# Binding a proline-rich loop on Cas5/CasD

A loop rich in proline and arginine poses an awkward chemical problem. Proline offers a small nonpolar ring and a backbone carbonyl but no amide hydrogen, while arginine is flexible, charged and well hydrated. A 90-residue minibinder faced such a site on the type I-E CRISPR-associated protein Cas5/CasD.

Target sequence: MSVLLMQLAGPLQSWGASSRFARRTTESAPTKSAVVGLLAAALGRLRSDDISDLSGLLFGVRVDQRGTLLRDFHTAHRFVSGDAMPVSERFYLADAVFVAAVEGEKDLIEQLHQALRRPTFLPYLGRRSCPPTRPIDLGVHHDRTLEEALRQEEWRASR

Starting binder: MDLFEQLEKAFEEKDYDELERIARKDPVMRDVLRELEKLKGPVEIQFGKVPDDDGNDVMGINVWAKKAPGWIFFTVYQDNSIDIQKDFGR

Here is the predicted structure of the unmutated complex.
């Protein structure tokens, strides 16, 4: 079994369940489903592709910087009429830093590592408007459990 | 080898003569490299696809400073226009 470590850091993050049409909330930390989705995109898998091999990964997250909850009111403008459009609420974690880990079979973990280094689709932190402003790839460990890798990884908080 | 693969290889090998050659031949890459010079010290570079406003996949380039705060992200559209997002830190 091997462990892949990932840095999830940026000015804004959003780790919500799939909320495409309603109020968009966020969890206080990255979820397994979101990190699996990030890895699947790095591999070049489409939404319709099988990801069952990734679902079996063990998952963990370390909170290095909690950040603050940010509520954003989004208003679309109709330029032609100038009328204000309906307000929607979107929630973000501002200034958060996490270290995420997945553990699984060695060959799968090495494949995921290579995909993070040369991703088919550039990763984002829950929403496309939330780019990672620090590199995600923190490497692979073959000699540690997920818990040991998370405990031993360098502290990534900016403050 | 396409232009992005040439750029990636030159960065990985720290082949600055090749990078200068690419910048002389390609105005888009010249603009990218000119912006990259503003980051001080060693950088990490990542290439990959991002969607444009129509949902088509186009080239993305993410660059992070390794030993200082700073990052710069490029989106290179099909018409060779470039969107740049950046924060060089303090």
């Amino acid at each position: 079994m091997s462990v892949l470590l990932m840095q999830l850091a940026g000015p804004l993050q959003s780790w919500g369940a799939s909320s495409r049409f309603a109020r968009r909330t966020t969890e206080s930390a990255p979820t397994k489903s979101a990190v699996v989705g990030l890895l699947a995109a790095a591999l070049g898998r489409l939404r319709s592709d099988d990801i069952s091999d990734l679902s079996g990964l063990l998952f963990g997250v370390r909170v290095d910087q909690r950040g603050t909850l940010l509520r954003d009111f989004h208003t679309a403008h109709r330029f032609v009429s100038g009328d204000a459009m309906p307000v929607s609420e979107r929630f973000y974690l501002a200034d958060a830093v996490f270290v995420a880990a997945v553990e699984g079979e060695k060959d799968l973990i090495e494949q995921l590592h290579q995909a993070l280094r040369r991703p088919t689709f550039l990763p984002y932190l829950g929403r496309r408007s939330c780019p990672p402003t620090r590199p995600i790839d923190l490497g692979v460990h073959h000699d540690r459990t997920l818990e040991e890798a998370l405990r031993q990884e360098e502290w990534r908080a900016s403050r | 080898m396409d232009l992005f693969e040439q750029l990636e290889k030159a960065f990985e090998e720290k082949d600055y003569d090749e990078l200068e050659r690419i910048a002389r031949k390609d105005p888009v890459m010249r603009d990218v490299l000119r912006e990259l010079e503003k980051l001080k010290g060693p950088v990490e570079i990542q290439f990959g696809k991002v969607p444009d406003d129509d949902g088509n996949d186009v080239m993305g380039i993410n660059v992070w400073a390794k030993k200082a705060p700073g990052w710069i992200f490029f989106t290179v559209y099909q018409d060779n226009s470039i969107d740049i997002q950046k924060d060089f830190g303090r």

All structures and binding outcomes described here were computed, not measured. Each mutant of the binder was compared with the working design, the best one found up to that point.

## The edge of strand 1

The first mutant combined F47L and K49R in binder strand 1. F47 had only grazed target P119 and L122, whereas K49 had paired its backbone with target T120 and L122 and rested against T120 and F121. Modelled in the complex, the mutant seemed about as good a binder as the start, which was retained. Both positions kept their contacts, suggesting that one long, positive side chain could replace another at 49.

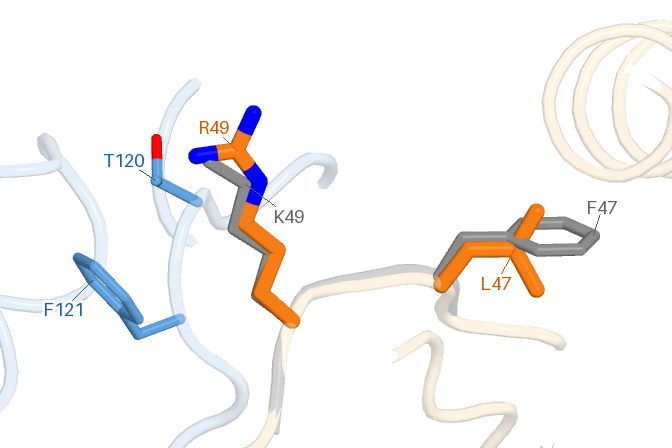
K49R and F47L near target T120 and F121, with old side chains gray, new ones orange and target residues blue. Only one of the repeated predictions is pictured each time, with dashes for its possible hydrogen bonds; a bond that most other predictions lack is treated as absent in the text.

Next came E8R, E44K, K49T and D57E. Besides the pairing at binder K49, E8 had formed a salt bridge with target R118, E44 had lain against target P135, and D57 had brushed target F121. Placed in the working design, these mutations shifted predicted binding sharply for the worse, and no reliable complex emerged. Charge reversal near an arginine-rich site may have contributed, though no mutation was isolated.

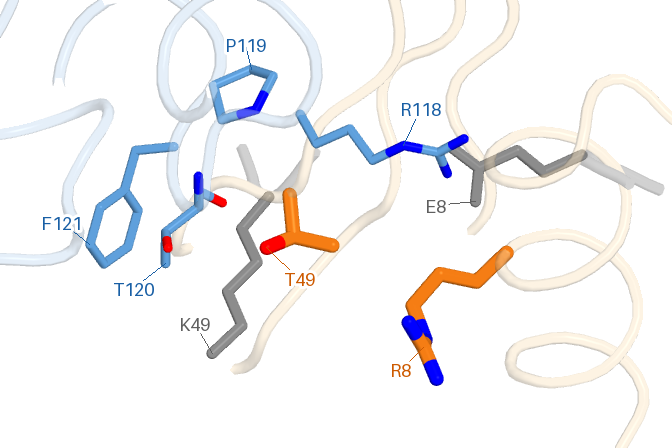
K49T and E8R, overlaid on the earlier pose, with target R118, P119, T120 and F121.

K49T was then paired with D57F, changing two binder residues that had bordered target F121. This mutant was predicted to be a much weaker binder than the working design, and its placement was again uncertain. The shared K49T was a suspect, since short, branched threonine might not pack as lysine and arginine did.

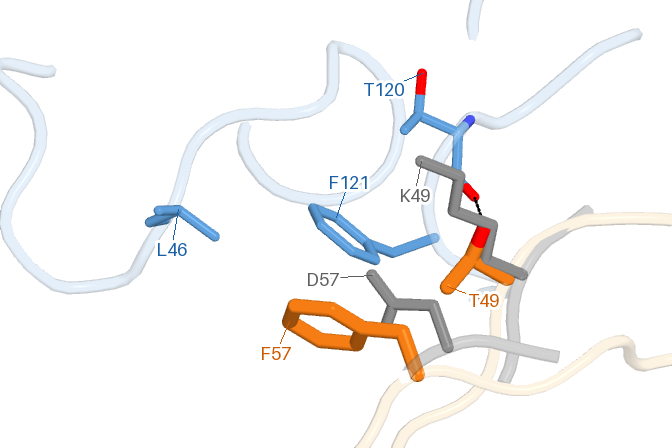
K49T and D57F with target L46, T120 and F121.

## The face of the sheet

T75I and Y77K altered binder strand 3, where neither old residue had steadily touched the target. The pair was predicted to enhance affinity and entered the working design. The new residues made no steady contact either, but binder V50 and the D52 backbone engaged target R128, and binder W64 settled against target P132, while some packing by binder P51 and F73 was lost. Any benefit was presumably indirect.

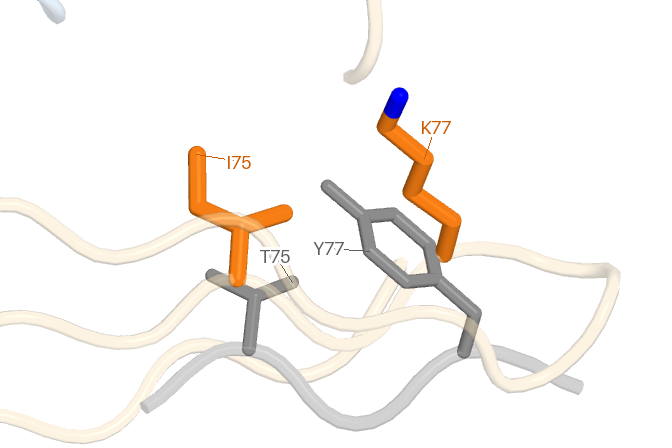
T75I and Y77K, with no target residue close enough to draw.

Q46S and F73I followed. Q46 had hydrogen-bonded to the backbone of target L116 and nestled against P119, L122 and P123, while F73 had covered target L122 and P131. Following these mutations, computed binding was greatly reduced. Binder S46 hardly reached the target, and I73 retained only target P131. The smaller side chains probably left the interface underfilled around target L122.

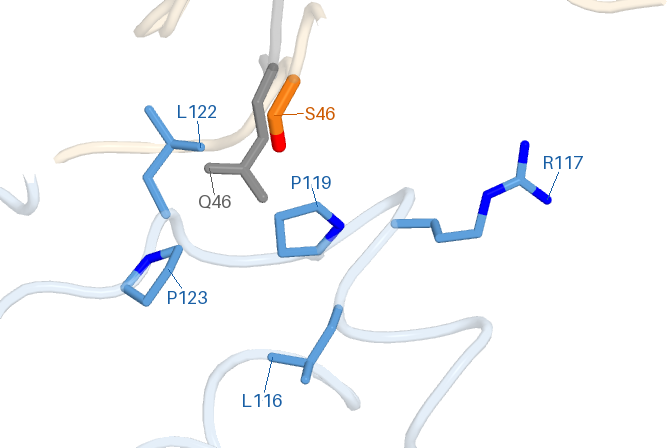
Q46S with target L116, R117, P119, L122 and P123.

Another mutant carried E44K, at the contact with target P135, and F73Y, at the contact with target L122 and P131. Against the working design, its predicted binding was far worse. Binder K44 still met target P135, but Y73 lost target P131, and the binder's backbone hydrogen bonds to target R128 disappeared. Either the added hydroxyl or the reversed charge could have disturbed the fit.

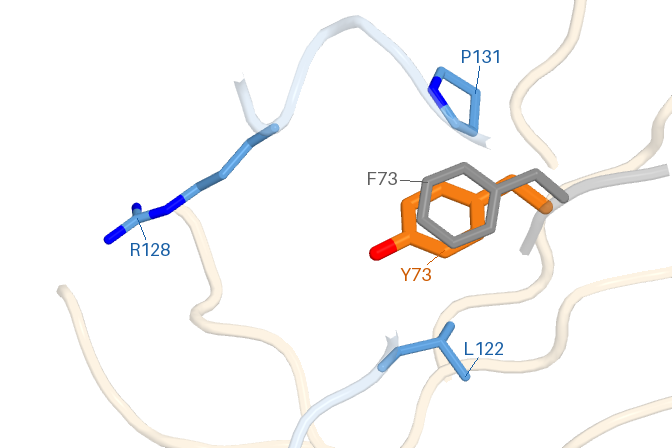
F73Y with target L122, R128 and P131.

G60L and W64M changed binder strand 2. G60 had skimmed target L122, and W64 had stretched across target P132 to P135, hydrogen-bonding to the P132 backbone. Modelled with the target, the mutant appeared a far weaker binder and had no dependable pose. Crowding at the former glycine and loss of the broad indole ring were both plausible causes.

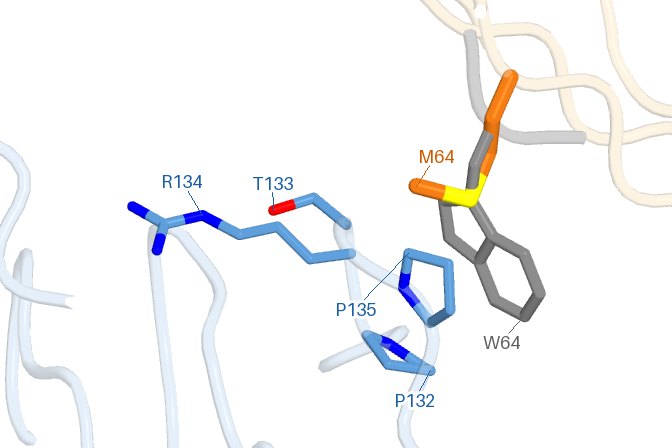
W64M, overlaid on the earlier pose, with target P132, T133, R134 and P135.

W64M was also tried with Q85M, whose original glutamine had touched target P131. In the working design, this pair moved predicted binding strongly in the unfavorable direction. Binder M85 kept its contact, but M64 lost both the packing and the hydrogen bond at target P132. Binder N62 picked up a bond there, apparently without compensating. Methionine lacks tryptophan's flat surface and ring NH, which may explain the loss.

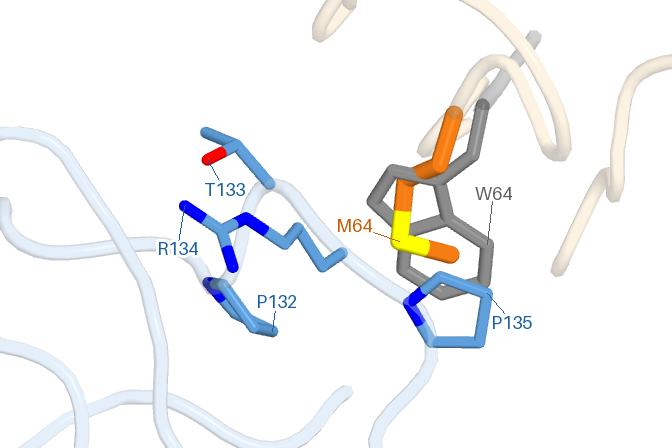
W64M alongside target P132, T133, R134 and P135.

## The sheet and its flanking helices

L33I, D57N, M59L and A68K came together. D57 had lightly touched target F121, and the others had made no lasting contact. The mutant was predicted to be a stronger binder and became the working design. The new residues stayed just as peripheral, although binder N62 gained packing against target P132. The contacts did not clearly explain the gain.

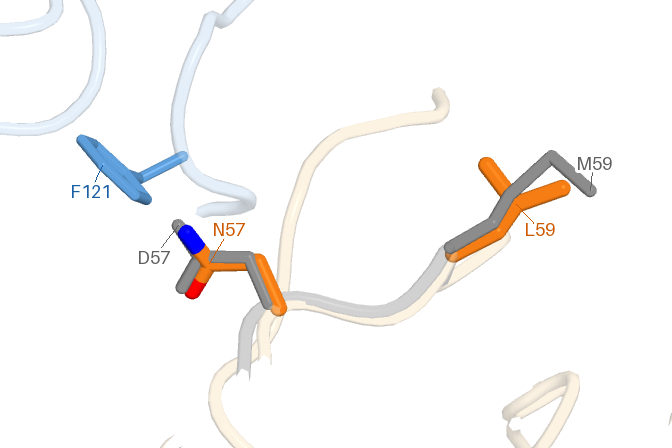
D57N and M59L with target F121.

The next mutant carried Q46Y, D53W, N62M and W71H. Q46 had bonded to target L116, D53 had formed a salt bridge with target R128, N62 had met target L122 and P132, and W71 had leaned on target T133. The set was predicted to reduce affinity. Binder M62 and H71 preserved their contacts, but Y46 moved onto target R117 and W53 scarcely reached target R128. The lost hydrogen bond and salt bridge were likely costs.

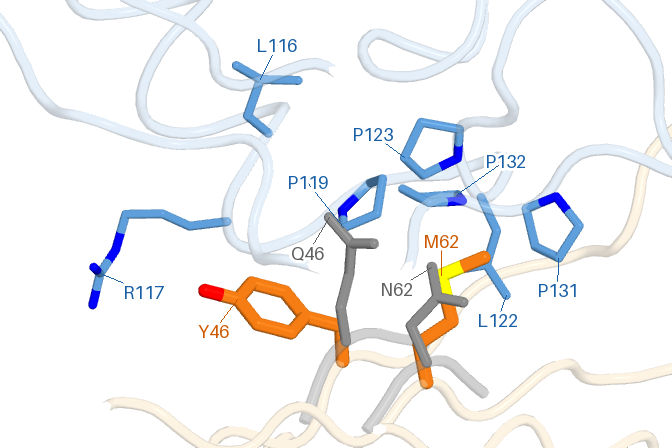
Q46Y and N62M with target L116, R117, P119, L122, P123, P131 and P132.

F11H in binder helix 1 and K67D in a loop replaced residues with no steady target contact. Following these mutations, modelled binding was enhanced, and both were carried forward. Binder H11 hydrogen-bonded to the backbone of target P119 and lay against T120. Binder Y16 met target R118, which gave up salt bridges to binder D2 and E5. Histidine can donate a hydrogen bond that phenylalanine cannot, a plausible source of the gain, although K67D may have contributed.

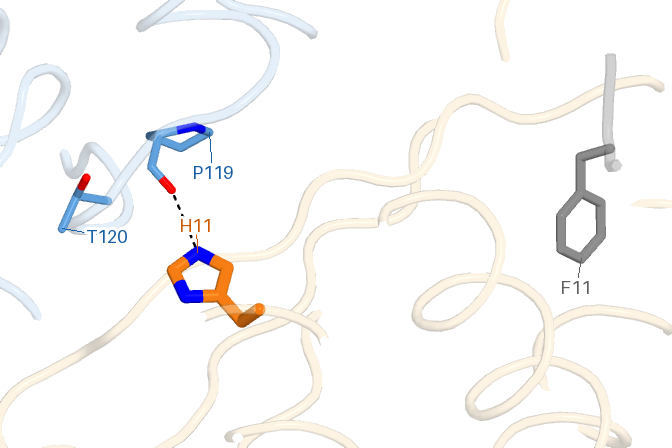
F11H with target P119 and T120, the old binder overlaid on the new pose.

Q46M, N62D, W71R and F73I spanned the binder's sheet. Q46 had held the backbone of target L116, N62 had by now only grazed the target, W71 had touched target T133, and F73 had bridged target L122 and P131. The computed comparison with the working design came out far worse, with no trustworthy binding geometry. Removing a hydrogen-bonding amide and aromatic rings while adding charges probably suited this largely nonpolar patch poorly.

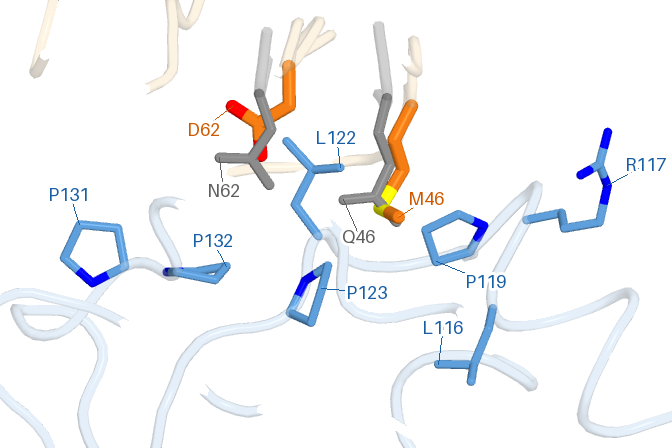
Q46M and N62D with target L116, R117, P119, L122, P123, P131 and P132.

## Along the target loop

E44Q and V50S replaced a glutamate resting on target P135 and a valine touching target L122 and R128. In the modelled complex, the mutant seemed little different as a binder, and it was not kept. Binder Q44 preserved its packing, while S50 hydrogen-bonded to target Y124 and R128. Binder D52 and D53 lost their bonds to that arginine, so gains and losses may have cancelled.

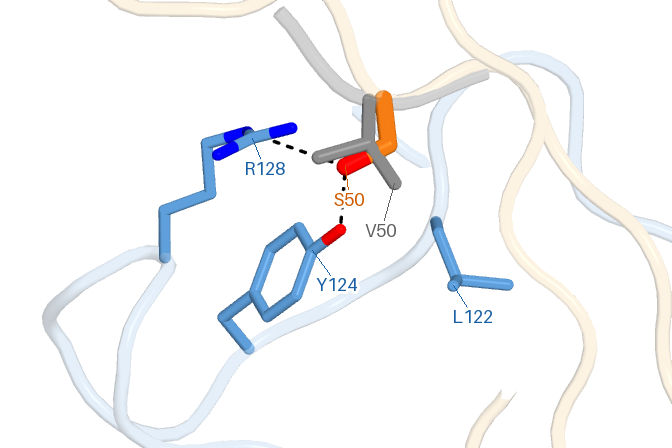
V50S with target L122, Y124 and R128.

H11F and N57D restored two starting residues. H11 had engaged target P119 and T120, and N57 had brushed target F121. Introduced into the working design, the pair shifted predicted binding unfavorably. Binder F11 made no steady contact, and Y16 left target R118 as the earlier salt bridges returned. This strengthened the case for histidine without separating it from position 57.

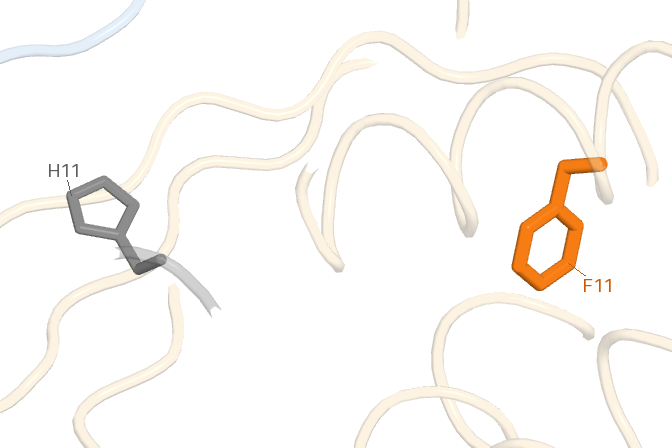
H11F, the old binder overlaid on the new pose, with no target residue near enough to draw.

Y16Q, G48N, K49F and N62G were made together. Y16 had lain against target R118, K49 had paired with the target backbone, and G48 and N62 had made glancing contacts, including with target L122. The mutant was expected to be a much weaker binder than the working design and could not be placed reliably. A side chain at binder position 48 might have obstructed the adjacent backbone pairing, among other possible causes.

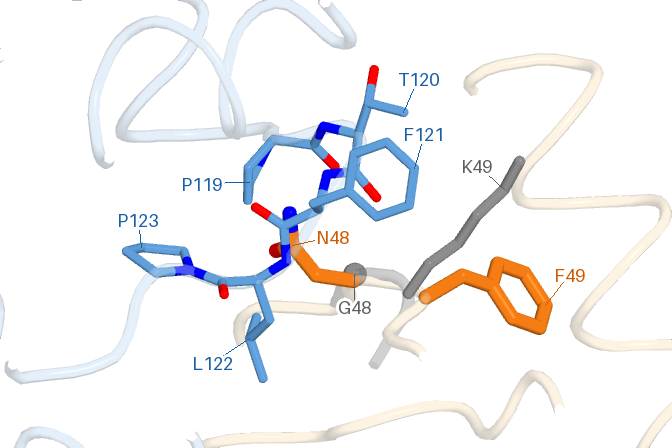
G48N and K49F, overlaid on the earlier pose, with target P119, T120, F121, L122 and P123.

H11V and W64Q replaced the rings that had hydrogen-bonded to target P119 and P132, respectively. Compared with the working design, they were predicted to reduce affinity greatly. Binder V11 lost steady contact. Binder Q64 bonded to the backbone of target P132 and R134 but no longer packed against P132. Hydrogen bonding alone may not have replaced tryptophan's surface, though the missing histidine confounded that reading.

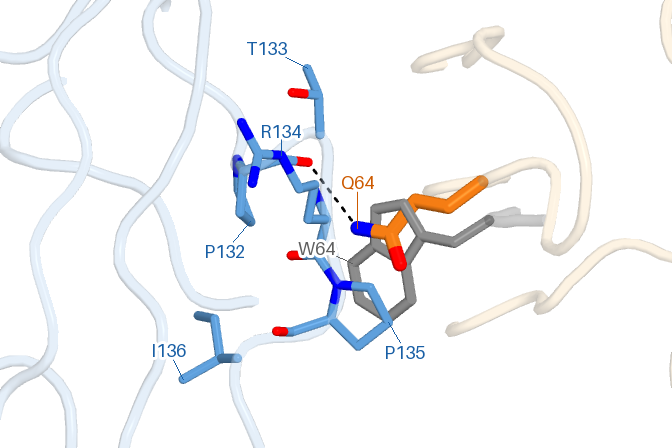
W64Q with target P132, T133, R134, P135 and I136.

## The whole interface

The best design carried F11H, L33I, D57N, M59L, K67D, A68K, T75I and Y77K. It was predicted to bind far better than the start, through a confidently modelled interface.

Final binder: MDLFEQLEKAHEEKDYDELERIARKDPVMRDVIRELEKLKGPVEIQFGKVPDDDGNNVLGINVWAKDKPGWIFFIVKQDNSIDIQKDFGR

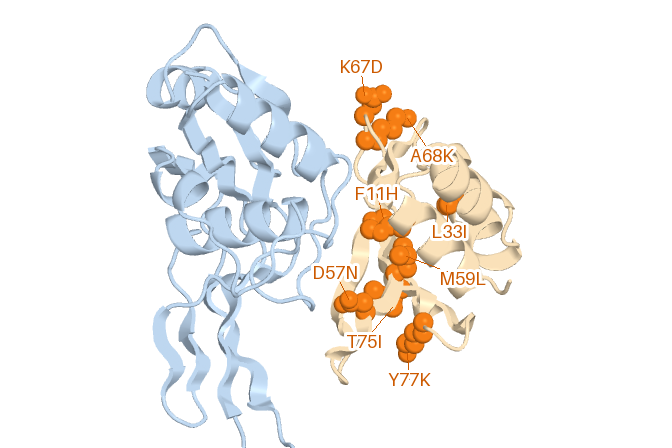
The final complex, with the target pale blue, the binder pale orange and side chains that differ from the start as orange spheres.

The predictions favored side chains that both hydrogen-bonded to the target's backbone and packed against its loop: binder H11 at target P119 and T120, Q46 at target L116 and nearby prolines, and W64 along target P132 to P135. Binder position 49 supplied backbone pairing and accepted lysine or arginine. Aromatic binder residues Y16, W71 and F73 covered target R118, T133 and the L122/P131 patch, respectively, while binder residues 50 to 53 held target R128 through packing, backbone bonds and an acidic side chain.

The predictions disfavored mutants that shrank the side chains at binder 46, 64 or 73, put threonine at 49, or added charge to the contacting face of the sheet. Because mutations always came in groups, these preferences remained inferences. Every predicted gain came from preserving the central contacts and changing positions that had touched the target little or not at all.